# Fitting a minibinder to a Halomonas protein

The surface covered by this binder was mostly helical, with exposed leucine and valine side chains bordered by glutamines, an aspartate and short loops. It belonged to a peptidoglycan-binding domain-containing protein from Halomonas alkaliantarctica.

Target sequence: MLIAPLQAADTEGNYAIRGAGSFTCERYMTAVDSQSDDVRQFVRWMEGYATALNRLQPDTFDVSPLLETTAMANLILTVCQQTPEMAFETAVAQSLSSLAPLRERAESDTRTLTHNDLSVPVRQETLRRVQQALSSLGHYTSTVDGLYGPGTRRAITTFQENAGLTVTGLPDPDTLLVLLLARDSADE

Starting minibinder, 68 residues: MYKLNEKQIKNFLSFPKPLQIAIILRLGGKNIEFDDEKKSIKAGKIEFEFSEKDYEETKEDLEKVMKR

Every structure and effect here came from computing and comparing models, and none was measured. Each round edited the binder, starting from the best design so far.

## Around the target's Q82 and G164

Round 1 tried Y2K/P18E/I21L. The binder's Y2 had rested on the target's F159 and A163, while P18 made a backbone hydrogen bond to the target's Q82 and I21 leaned against it. In our computational screen, the trio was predicted to weaken binding greatly. No reliable pose emerged, so no single edit could be blamed.

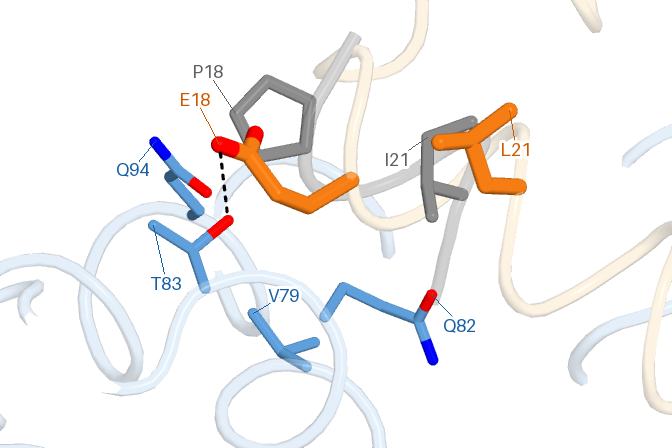
P18E and I21L near the target's Q82, with old side chains in gray, new ones in orange and target residues in blue. These views use one predicted model apiece and draw its polar contacts as dashes; the text goes by what most predictions agree on, which may be fewer bonds.

Round 2 made L4W/I21Q/R68S. L4 had grazed the target's V178 and L181, I21 had touched its Q82, and R68 had met its P84 and hydrogen-bonded to the Q82 backbone. For this variant, predicted binding strength shrank sharply. The binder's placement became uncertain, leaving the cause unresolved.

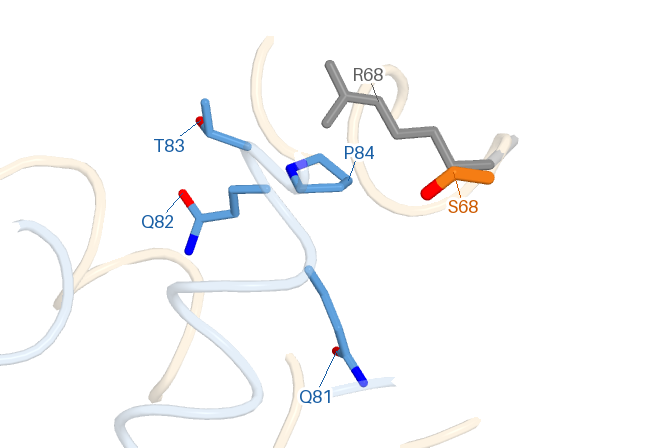
R68S, laid onto the earlier design's pose, beside the target's Q81, Q82, T83 and P84.

Round 3 introduced G44N at a loop glycine with no lasting target contact. The prediction was favorable, and this became the best design so far. N44 settled against the target's G164, while the binder's Y2 exchanged the target's A163 for L137 and V178. A glycine on the target leaves its backbone accessible, which may have suited a small polar neighbor.

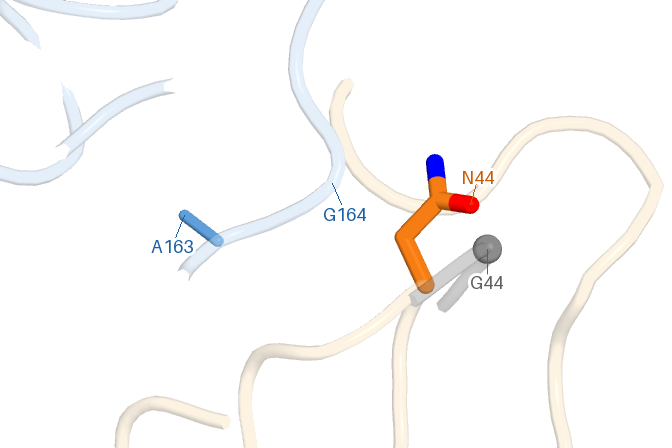
G44N beside the target's A163 and G164.

## The hydrophobic face and its borders

Round 4 combined Y2F/K7E/F15L. Y2 had lain against the target's L137, F159 and V178, K7 against its D184, and F15 across its S98 and L181. Together, the edits strongly disfavored binding in the model. F2 traded the target's V178 for A163, L15 no longer reached its S98, and E7 put a negative charge near its D184. Repulsion and reduced packing were both plausible causes.

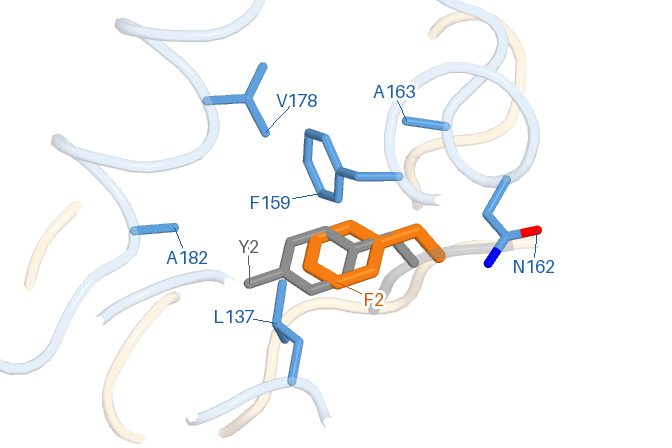
Y2F among the target's L137, F159, A163 and V178.

Round 5 tested F15L/A22Q/K45F. F15 had spanned the target's S98 and L181, and A22 had sat on its T78. K45 had run along target residues N162 to G164, pairing backbones with A163. The screen predicted much weaker binding, with no trustworthy pose. Glutamine may have crowded the space that alanine occupied, but that edit was never tested alone.

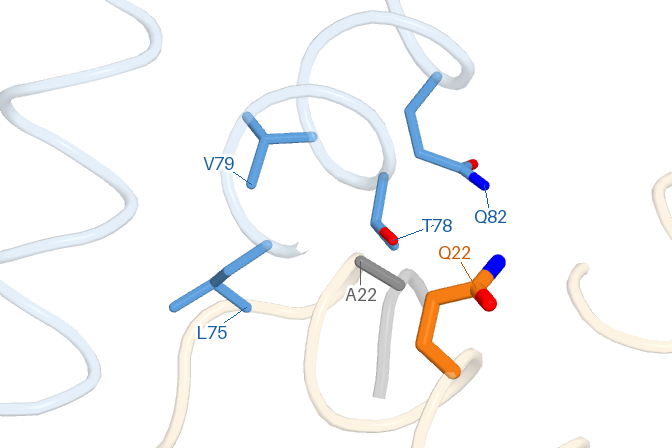
A22Q near the target's L75, T78, V79 and Q82.

In round 6, N44V replaced the asparagine touching the target's G164. Computed binding strength fell steeply. Valine kept that contact, though the binder's Y2 slipped off the target's V178. Glycine and asparagine both tolerate backbone angles that branched valine resists, so loop strain was a possible reason.

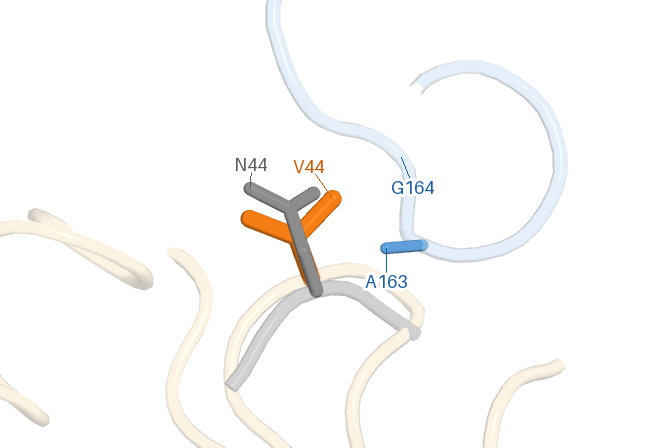
N44V next to the target's A163 and G164.

Round 7 made V65K in the third helix, where valine had touched the target's Q82. The modelled effect was highly unfavorable. Lysine gained a hydrogen bond to that glutamine's backbone, but the binder's P18 lost its own bond to Q82, and P16 left the target's S98. The longer side chain apparently disturbed the seating of the second helix.

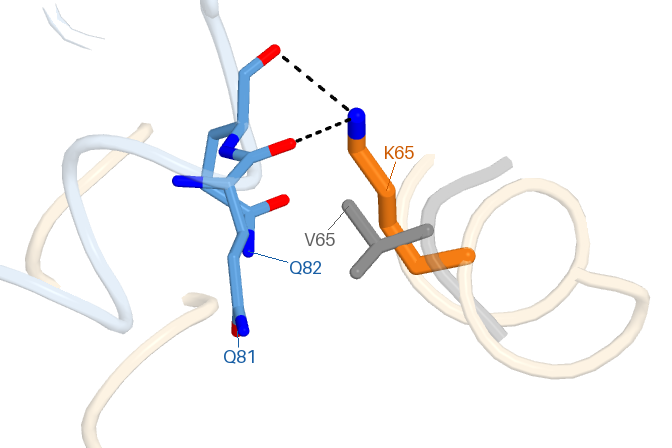
V65K beside the target's Q81 and Q82.

Round 8 tried N5S/P18E/I21L. N5 had no regular partner, while P18 and I21 had both engaged the target's Q82. The combination disfavored binding in the prediction. S5 stayed free, E18 kept the backbone bond and L21 still touched Q82, but the binder's L19 lost the target's S95. Removing a rigid proline may have loosened the start of the helix, although the edits were not separated.

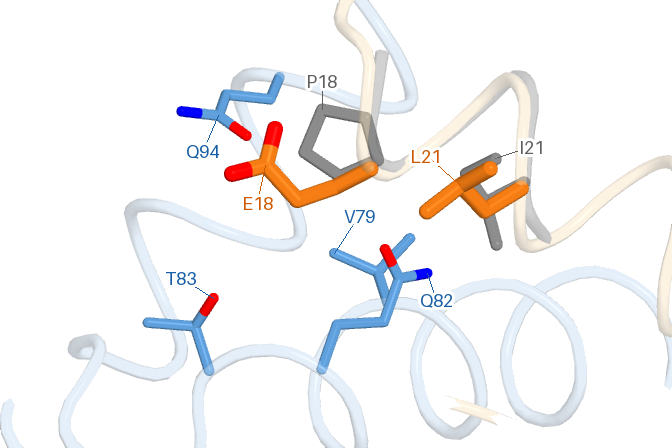
P18E and I21L with the target's V79, Q82, T83 and Q94.

In round 9, F12W enlarged a ring that had rested on the target's L181. The edit was predicted to weaken binding. Tryptophan found no stable contact, and the binder's F15 and L19 lost the target's S98 and S95, respectively. The larger ring probably fitted poorly and displaced its neighbors.

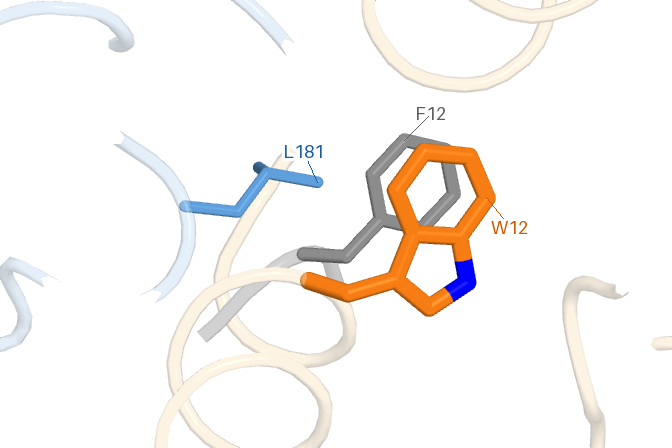
F12W near the target's L181.

## At and behind the contact surface

Round 10 reversed a charge with D61K, at a third-helix position without steady target contact. Predicted binding strength grew, and D61K joined G44N in the best design so far. K61 also stayed clear of the target. Elsewhere, the binder's Y2 reached the target's A163, K7 met its A182, and Q8 hydrogen-bonded to its V178 backbone. The effect seemed indirect, and the contacts did not reveal how it arose.

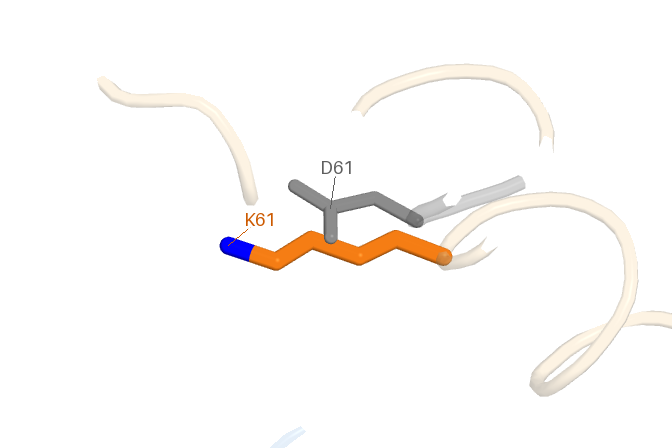
D61K, with no target residue close enough to draw.

Round 11 made A43S in a strand where alanine had only brushed the target's A163. The computed result was very unfavorable. Serine held no target contact, the recent gains at the binder's K7 and Q8 vanished, and K45 left the target's N162. A hydroxyl may have upset the binder's own packing.

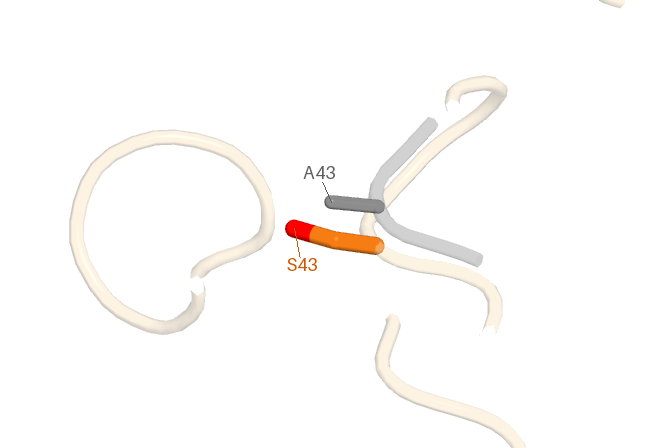
A43S, with no target residue near enough to show.

Round 12 combined N5T/I23V/L25F. N5 had been unengaged, I23 had skimmed the target's L75, and L25 had pressed on its T78. The set favored binding in the model, and all three edits were carried forward. T5 grazed the target's L137, while V23 and F25 kept the old partners. The binder's A22 and R26 gained the target's L75 and A71, respectively, suggesting a closer fit between helices that could not be credited to any one edit.

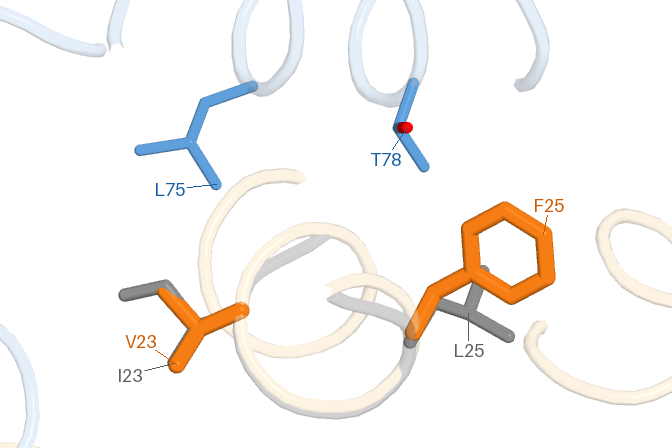
L25F and I23V by the target's L75 and T78.

Round 13 tested M1L/V23N/I46L. M1 and V23 had lightly touched the target's N162 and L75, respectively, and I46 had nestled against its A163 and L165. Our screen predicted a large loss of binding and gave no dependable pose. Polar asparagine at a hydrophobic helix position was one suspect, but the cause remained open.

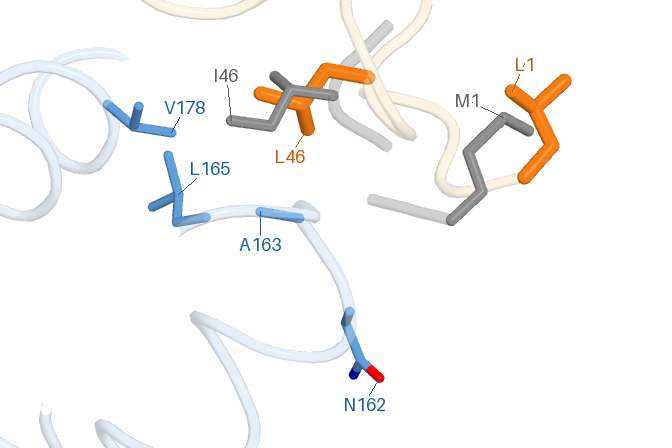
I46L and M1L near the target's N162, A163, L165 and V178.

## Around the target's D174 and V178

In round 14, L27V shortened a side chain that had lain on the target's D174 and V178. Expected binding strength declined. Valine touched the target's L177 and V178 but lost D174, and the binder's Y2 and Q8 lost hydrogen bonds to the target backbone. Leucine's reach and shape seemed to matter.

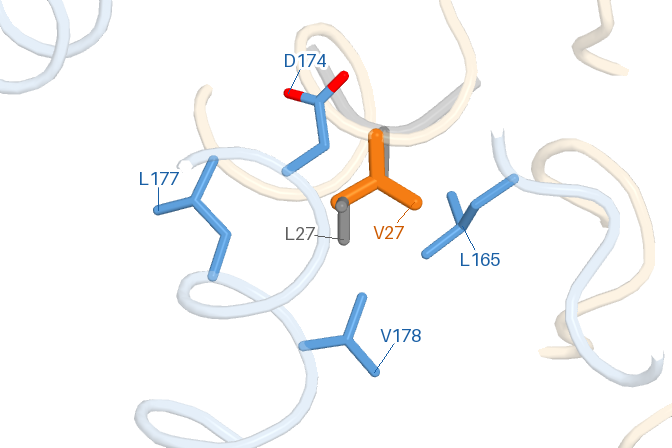
L27V among the target's L165, D174, L177 and V178.

Round 15 replaced the same leucine, again starting on the target's D174 and V178, with L27F. The prediction was unfavorable. The ring kept V178 but exchanged D174 for the target's A163 and L165, and the binder's Y2 lost its backbone bond to the target's N162. As with valine, being hydrophobic was apparently not enough.

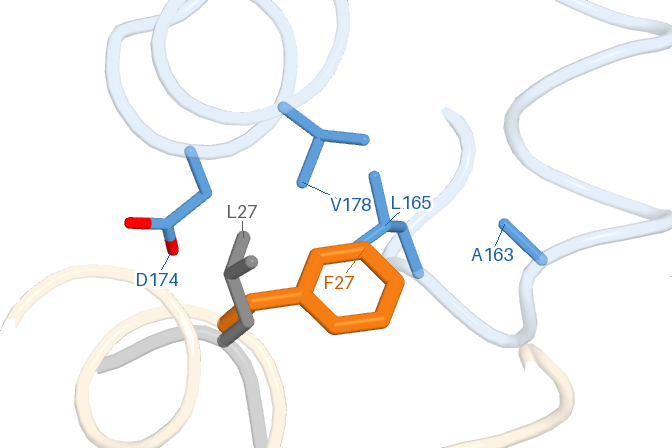
L27F among the target's A163, L165, D174 and V178.

Round 16 made R26L. The arginine had stretched across the target's A71 and L75 and formed a salt bridge with its D174. The edit heavily disfavored binding in the model. Leucine retained only the L75 contact, so the missing charge pair was the likeliest cause.

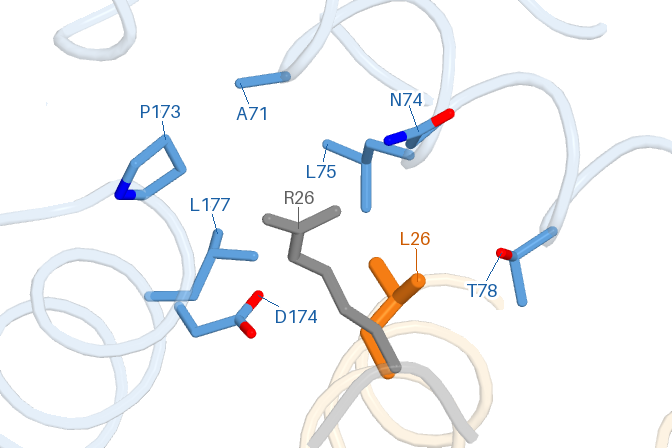
R26L with the target's A71, L75 and D174.

Round 17 tried L27D at the leucine resting on the target's D174 and V178. It was predicted to weaken binding severely. Aspartate made no lasting contact, and the binder shifted on the target. A carboxylate probably suited neither the greasy valine nor the similarly charged aspartate opposite it.

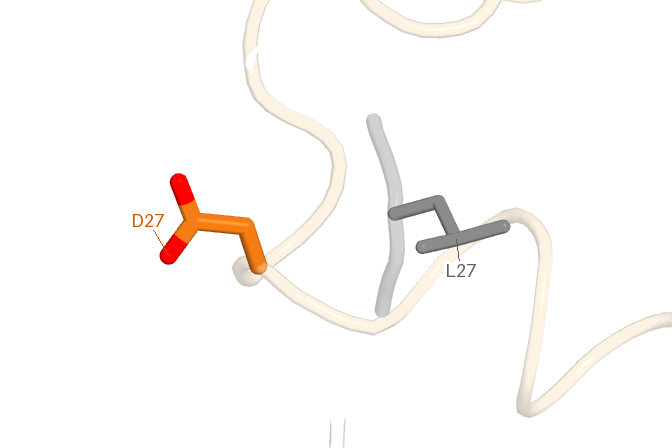
L27D, with the old binder laid onto the new pose and no target residue close enough to draw.

## The whole interface

The best design came from round 12. It carried N5T/I23V/L25F/G44N/D61K and was predicted to bind far better than the start, with a confidently modelled interface.

Final sequence: MYKLTEKQIKNFLSFPKPLQIAVIFRLGGKNIEFDDEKKSIKANKIEFEFSEKDYEETKEKLEKVMKR

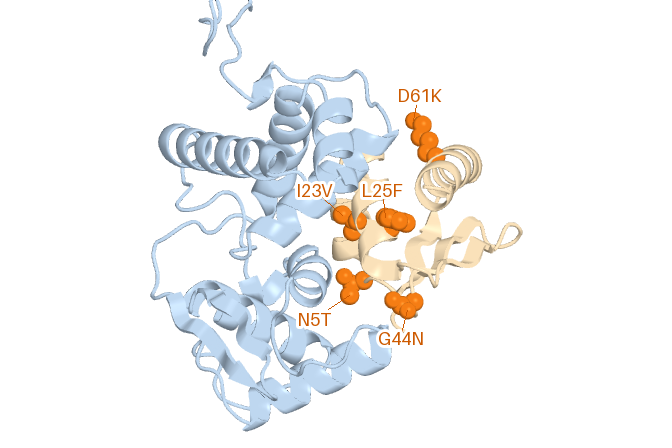
The final complex, with the target in pale blue, the binder in pale orange and side chains that differ from the start as orange spheres.

The predictions favored a binder whose second helix offered arginine at 26 to the target's D174 and leucine at 27 to its D174 and V178. Smaller, aromatic and acidic replacements for that leucine all fared worse. They also preferred phenylalanine to tryptophan at 12 beside the target's L181, valine to lysine at 65 beside its Q82, and alanine at 43 followed by asparagine at 44 near its G164 loop. Lysine at 61 helped without direct contact.

The best model also placed the binder's aromatic Y2 and F15 on hydrophobic patches, P18 and I21 by the target's Q82, small A22 and bulky F25 on its T78, and K45 and I46 along its A163, although these positions were only edited in groups. The predictions argued against breaking the salt bridge, placing valine at 44, or putting an acid opposite the target's D174 and, less certainly, its D184.